Target, a recombinase domain-containing protein from Rhodococcus sp. KBW08: MLCPRPVLCRILVLRNTGRTMQYICDELNDEGIRTPAGKAVWRRNTISRLLKTAAAGEIRKELRMPECISIFGGDVLQEGGERLAA

Starting minibinder: SSPEEAEEMRRILLREMDKLNDWYTRQMLRLMDEAFNGPDKEAAFRRIQRVMAIYAMRRENIERLLIAVSQ

Predicted starting complex, target first:
Amino acid sequence: MLCPRPVLCRILVLRNTGRTMQYICDELNDEGIRTPAGKAVWRRNTISRLLKTAAAGEIRKELRMPECISIFGGDVLQEGGERLAA
Amino acid sequence: SSPEEAEEMRRILLREMDKLNDWYTRQMLRLMDEAFNGPDKEAAFRRIQRVMAIYAMRRENIERLLIAVSQ
Repeated sequence: MLCPRPVLCRILVLRNTGRTMQYICDELNDEGIRTPAGKAVWRRNTISRLLKTAAAGEIRKELRMPECISIFGGDVLQEGGERLAA
Repeated sequence: SSPEEAEEMRRILLREMDKLNDWYTRQMLRLMDEAFNGPDKEAAFRRIQRVMAIYAMRRENIERLLIAVSQ
């Protein structure tokens, strides 16, 4: 799965600030950014797969991101809306 | 990362900081009202502590990434 580097960087940065995969999908969908396969709709499994790529690993190294740590320890902050997932 | 890439990441991070501050303000206003006027003040205080903890953690992550992007 080949993703443009600027899009992958955005996904990684948002994820590392504590956003859910669904929030990231919603942001990309709202902006009309297409998936690497050219589809109009981002889904959580697309984000999940991109986060596991070697390309994502290289960006994490460049940004000195820590190992993936669940910032909120579960499903308490599932969405960004009015809940705690701001 | 290239200068253009770093600037885009910085823009994303600053936007996330603004969103976090707006969210925090809205939550604190609502929860302080619940603490003063609501039927269960102890629940309101517990939620305030949780909101403060989330804010501190997300702010720390954003600030750390802003530093990393600048290097």

The binder starts with two helices at the site. Helix 1 covers the target's C9, V13 and L14, among charged residues such as R5, R19 and E27. Helix 2 runs past the target's N16, T17, L63 and F72.

Nothing here is measured: all structures and effects on binding are computed predictions. Each step mutates the baseline, the best design so far.

## Step 1: Q71->A

Is Q71->A worth making?

Result: Not for binding; no change is expected. Q71, at the binder's tail, hydrogen-bonds to target R64. Alanine keeps no steady contact, so that bond appears dispensable. The baseline stays.

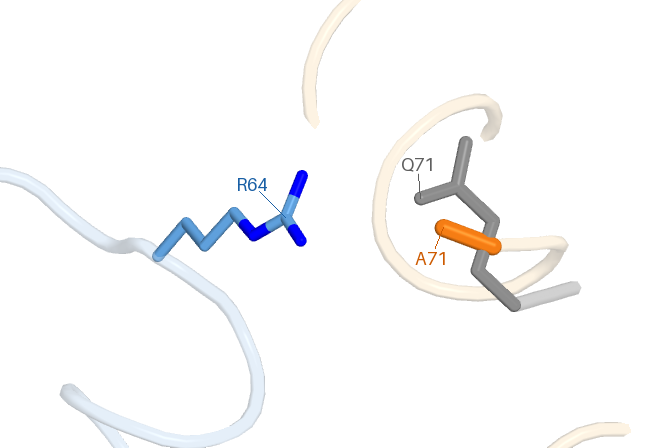
Q71->A near target R64, with the old side chain gray, the new one orange and target residues blue. Here and below, any dashes link polar atoms that lie close in one sampled model; a bond that most other predictions lack is treated as absent in the text.

## Step 2: V51->L

Is V51->L an upgrade?

Result: No, more of a predicted sidegrade, and it is not kept. V51 in helix 2 only grazes target L84, and the larger leucine finds no lasting partner.

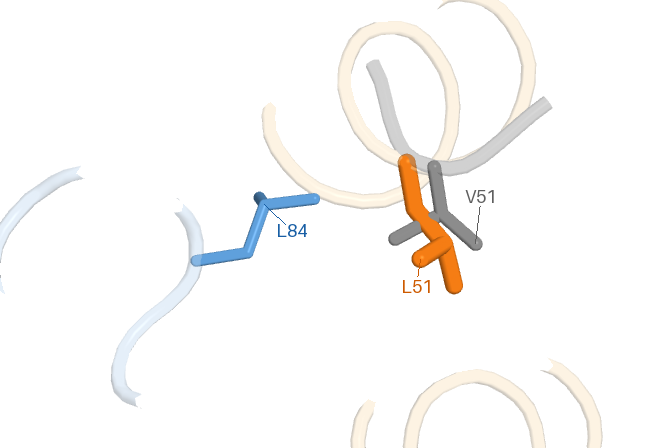
V51->L near target L84.

## Step 3: I54->A + Q71->Y

Should I54->A + Q71->Y bind worse than the baseline?

Result: Yes, it is predicted to bind worse. I54 in helix 2 packs against target F72, L77 and L84, while Q71 bonds to target R64. The variant has no reliable placement. Lost hydrophobic packing is a plausible cause, but the tyrosine may contribute.

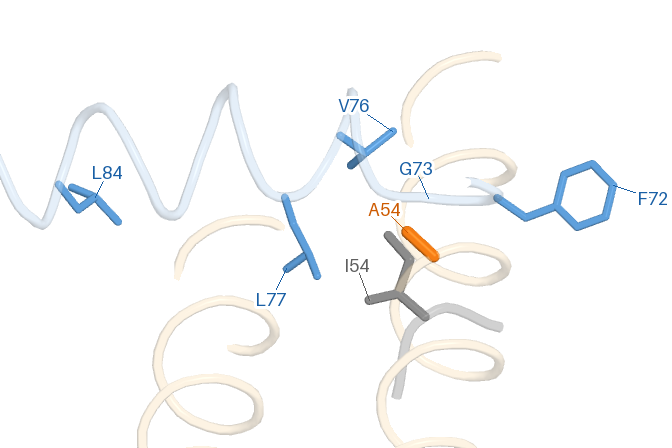
I54->A with target F72, L77 and L84.

## Step 4: E5->Q

What would you anticipate from E5->Q?

Result: A decline in predicted binding. E5 in helix 1 lies against target R5 and C9 and forms a salt bridge with that arginine. Glutamine keeps the length without the charge, and the binding mode becomes uncertain. The bridge seems to outweigh any repulsion from nearby target E62.

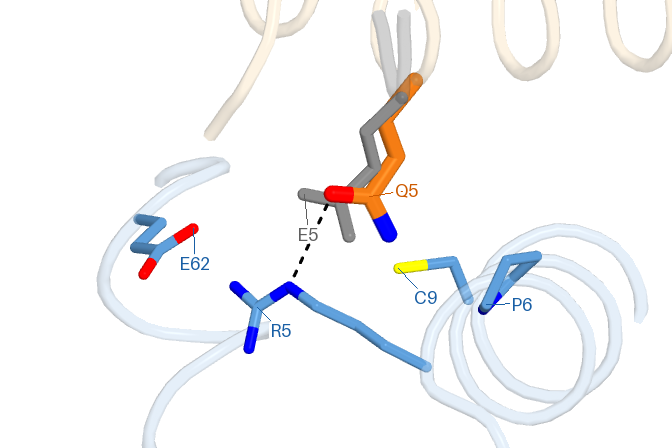
E5->Q with target R5, C9 and E62.

## Step 5: E5->D

Would E5->D pay off?

Result: Probably not; binding is predicted to fall. Aspartate keeps the charge but is one carbon shorter, and again no dependable pose emerges. Pairing with target R5 apparently takes reach as well as charge.

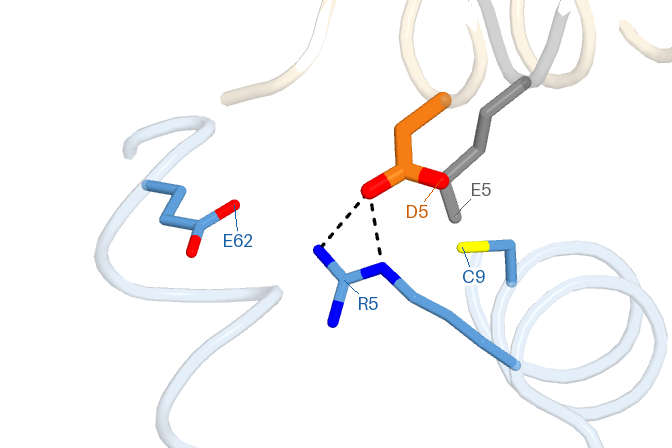
E5->D with target R5, C9 and E62.

## Step 6: V51->A

Does V51->A count as an upgrade?

Result: Yes, a predicted upgrade, and the new baseline. Alanine gives up valine's faint touch on target L84, while binder N61 now packs against target T17. Alanine favors helices and may help helix 2 settle, though the contacts do not establish why it wins.

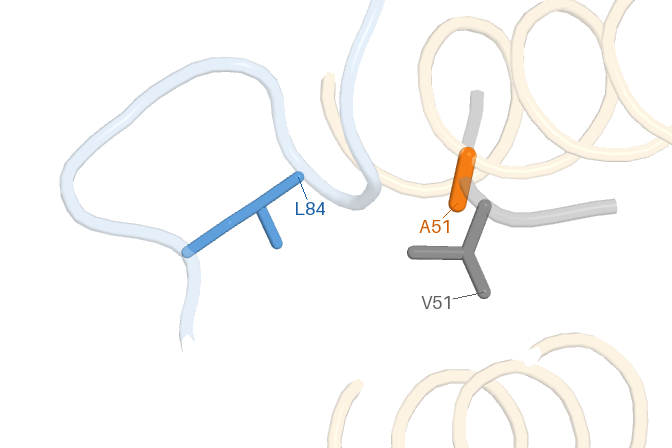
V51->A near target L84.

## Step 7: I54->G

Is I54->G likely to weaken binding?

Result: Yes, predicted binding is far worse. In this baseline I54 only brushes target F72 and L77, yet with glycine the binder has no trustworthy placement. Removing the hydrophobic side chain and loosening the helix could both matter.

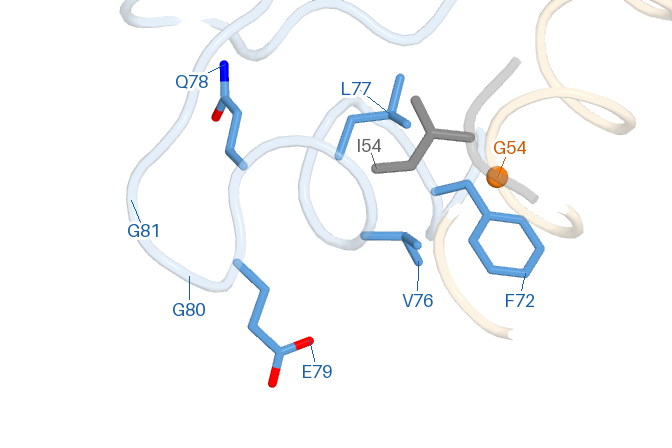
I54->G with target F72, V76 and L77.

## Step 8: R58->N

If you tried R58->N, what would you expect?

Result: A steep decline in predicted binding. R58 in helix 2 hydrogen-bonds to the backbone of target T17 and lies along target R19 despite their like charges. With asparagine the pose is unresolved, perhaps because it is too short to provide that packing.

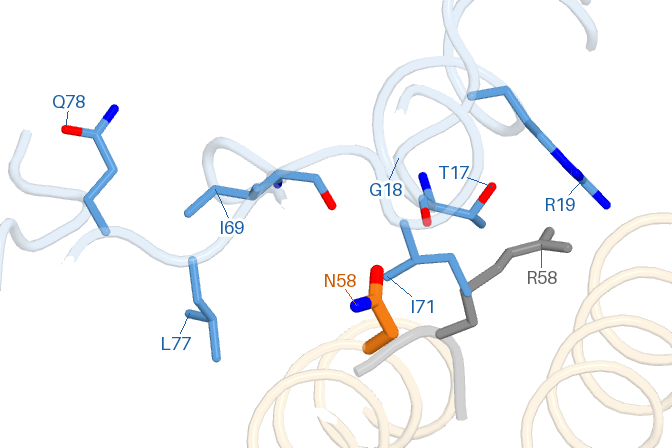
R58->N with target T17, G18 and R19.

## Step 9: I12->Q + R58->P

Is I12->Q + R58->P worth a try?

Result: Probably not; binding is predicted to fall sharply, with no clear docking arrangement. I12 in helix 1 covers target R10, V13 and L14, and glutamine makes that spot polar. Proline removes the side chain that meets target T17 and R19 and may kink helix 2. Either could be responsible.

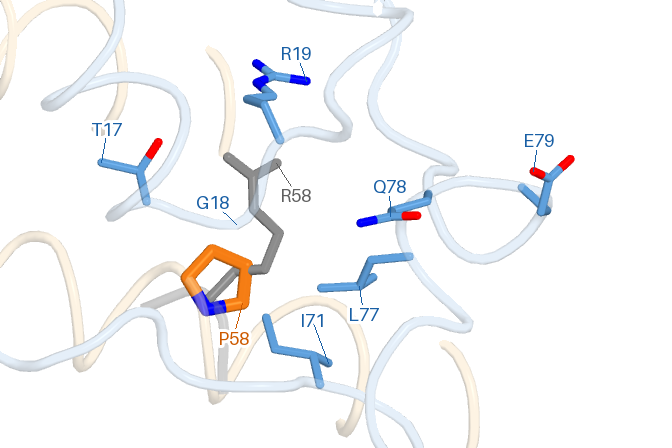
R58->P with target T17, G18 and R19.

## Step 10: E16->R + I62->P

Would E16->R + I62->P be an upgrade?

Result: No, a large predicted downgrade, without a credible pose. E16 in helix 1 rests on target L14 and forms a salt bridge with target R19, which arginine would repel. I62 packs against target T17, and proline there may distort helix 2. The two effects cannot be separated here.

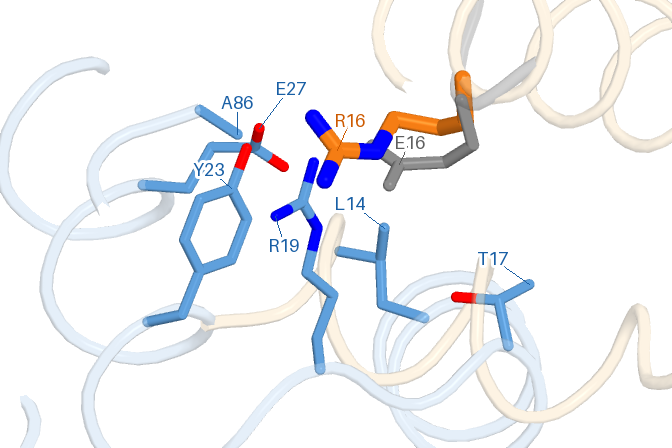
E16->R laid onto the earlier design's pose, with target L14, R19, Y23 and E27.

## Step 11: I12->L + Q71->E

Should I12->L + Q71->E fall behind the baseline?

Result: Yes, it should bind worse, by the prediction. L12 still meets target R10 and V13 but loses L14. E71 drops an already faint contact with target R64, and binder N61 leaves target T17. Isoleucine's shape may fit better, although neither mutation is tested alone.

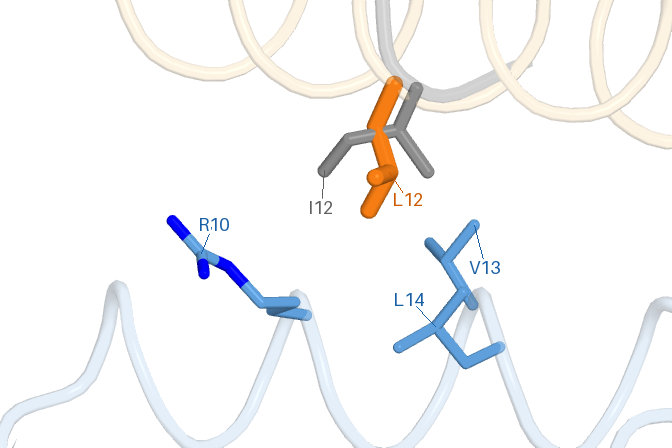
I12->L with target R10, V13 and L14.

## Step 12: E5->N + A53->E

What outcome would you anticipate for E5->N + A53->E?

Result: A large drop in predicted binding, with the placement in doubt. Asparagine lacks both the charge and the reach that E5 brings to target R5. A53 in helix 2 skims target I71, a hydrophobic neighbor ill suited to glutamate. The loss fits the earlier E5 variants, but E53 may add to it.

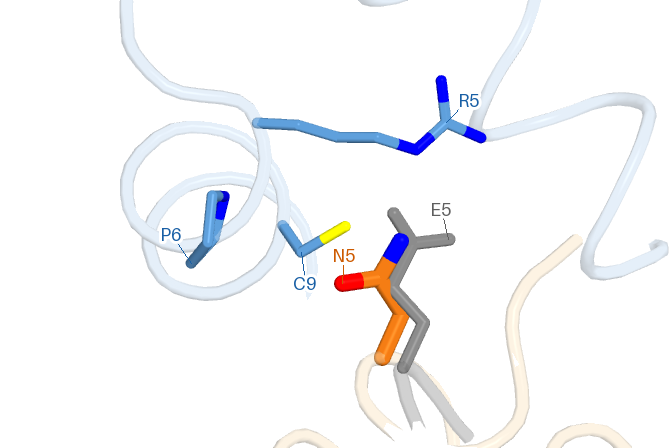
E5->N with target R5, P6 and C9.

## Step 13: M9->I

Is M9->I worth it?

Result: Probably, yes. A large gain in binding is predicted, and this becomes the baseline. M9 in helix 1 touches target C9, V13 and L63; isoleucine keeps V13 and L63. The pose shifts, and binder R64 leaves target P66. Lost contacts hardly explain a gain, but a compact, stiffer side chain may seat better on this hydrophobic patch.

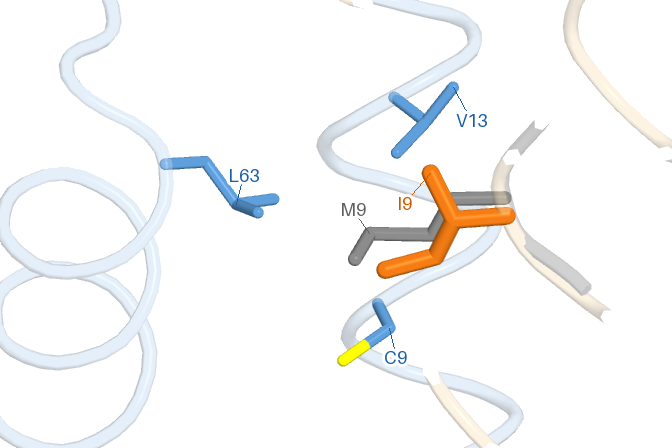
M9->I with target C9, V13 and L63.

## Step 14: R47->K

Is R47->K a step up?

Result: No, a sidegrade in predicted binding, so the baseline holds. The swap preserves the charge, and neither side chain at this helix 2 position steadily touches the target.

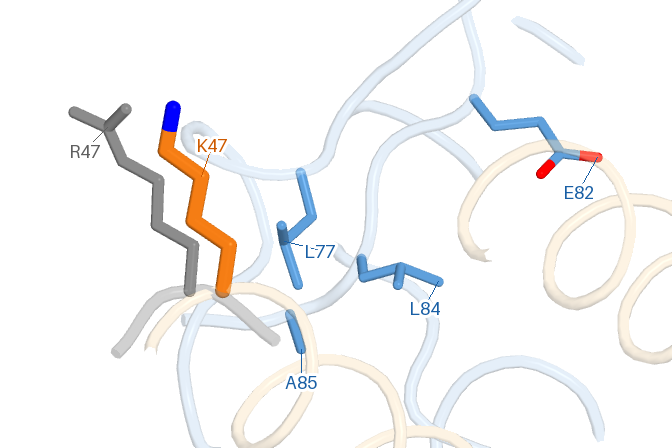
R47->K near target E82 and L84.

## Step 15: R30->K

Should R30->K bind less well than the baseline?

Result: No, it is expected to bind about the same, and is not adopted. R30 in helix 1 forms a salt bridge with target E82, which lysine scarcely reaches. That pairing seems to contribute little.

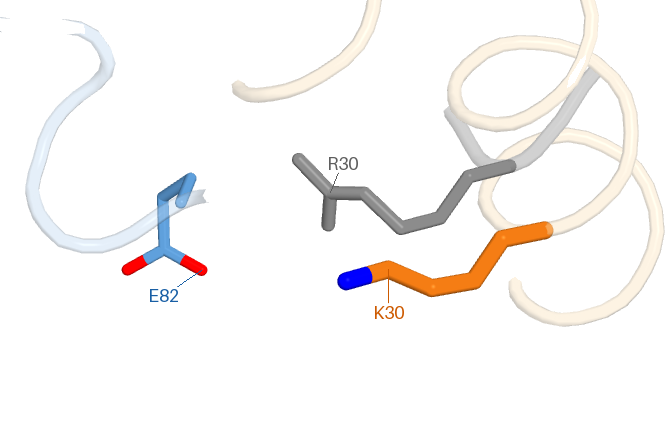
R30->K with target E82.

## Step 16: L65->H

What would you expect of L65->H?

Result: Essentially no change in predicted binding, so leucine stays. L65 in helix 2 packs against target N16 and M65. Histidine hydrogen-bonds to N16 and touches target T17 and P66 in place of M65. As the pose shifts, binder S1 bonds through its backbone to target E62 and binder M57 meets target I69 and S70, while binder E5 leaves target C9. The trades seem to cancel.

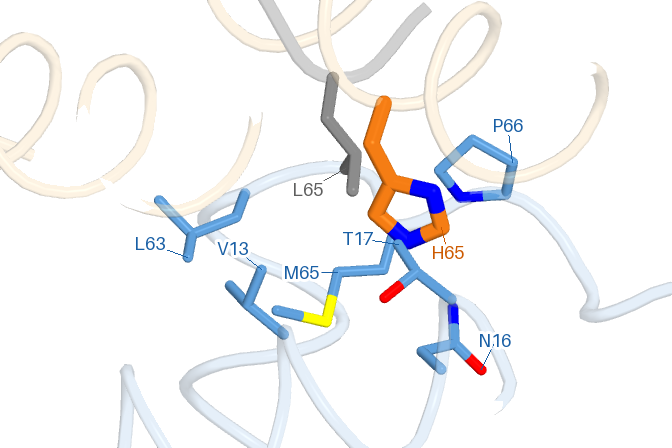
L65->H with target N16, T17, M65 and P66.

## Step 17: E16->A

Is E16->A a worthwhile change?

Result: Probably not; binding is predicted to plunge. Alanine removes the salt bridge to target R19 and most of the side chain that rests on target L14, and no convincing pose remains. Those interactions appear to outweigh repulsion from nearby target E27.

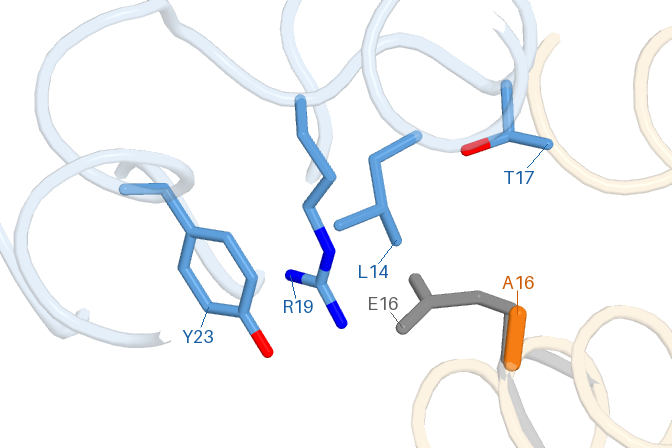
E16->A laid onto the earlier design's pose, with target L14, R19 and Y23.

## Step 18: S1->M + R58->M

Is S1->M + R58->M an upgrade?

Result: Yes, a predicted upgrade, and both mutations are carried forward. S1 only skims target R5 and E62, whereas M1 packs against target L63. M58 gives up the bond to the target's T17 backbone but still lies along target R19, now without charge repulsion, and reaches target F72.

The pose shifts: binder E16 gains packing and a hydrogen bond with target Y23, binder W23 meets target V76, and binder K19 moves away from target R19. Binder E5 loses target C9. Either methionine, or both, could account for the gain.

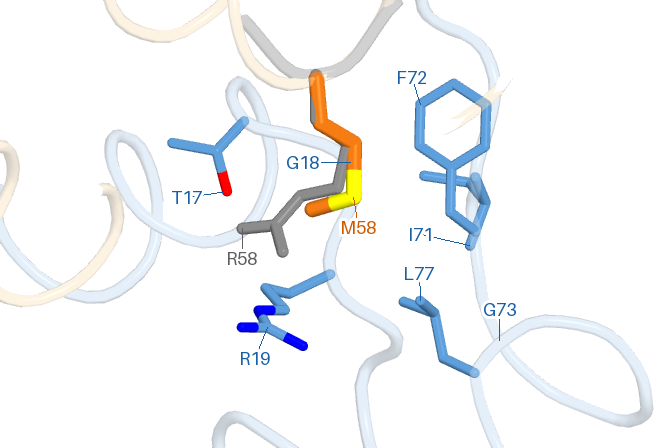
R58->M with target T17, R19 and F72.

## Step 19: E16->R

Should E16->R bind worse than the baseline?

Result: Yes, far worse in the prediction. Arginine hydrogen-bonds to target T17, but abandons target L14 and Y23 and turns the salt bridge with target R19 into a like-charge encounter. In the shifted pose, binder K19 loses target Y23 and E27, and binder W23 loses target V76. New contacts from binder M1 to target E62 and binder I12 to target V13 apparently cannot compensate.

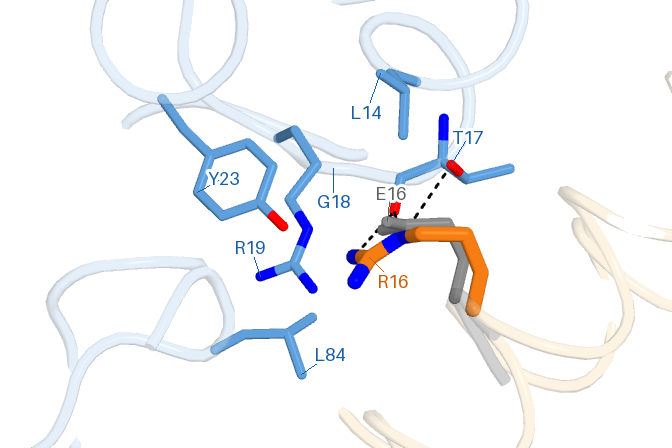
E16->R with target L14, T17, R19 and Y23.

## What does this target want?

The best design carries S1->M + M9->I + V51->A + R58->M. It is predicted to bind far better than the start, and its interface is modelled with confidence.

Final binder: MSPEEAEEIRRILLREMDKLNDWYTRQMLRLMDEAFNGPDKEAAFRRIQRAMAIYAMMRENIERLLIAVSQ

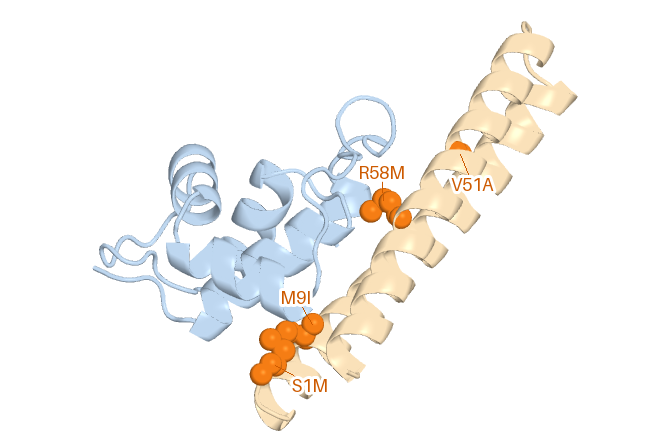
The final complex, with the target pale blue, the binder pale orange and side chains that differ from the start as orange spheres.

On helix 1, the predictions favor glutamate at binder positions 5 and 16, facing target R5 and R19. They favor isoleucine at 9, against target V13 and L63, and, less certainly, at 12, against target R10 and L14.

On helix 2, they favor a small residue at 51, hydrophobic bulk at 54 against target F72, and a long side chain at 58 along target R19. Methionine at 58 does well together with methionine at 1, which covers target L63. Positions 30, 47, 65 and 71 tolerate the single swaps tried.

The predictions argue against shortening or neutralizing either key glutamate, reversing the charge at 16, and placing glycine at 54 or asparagine at 58. Proline in helix 2 also looks risky, though it appears only alongside other mutations.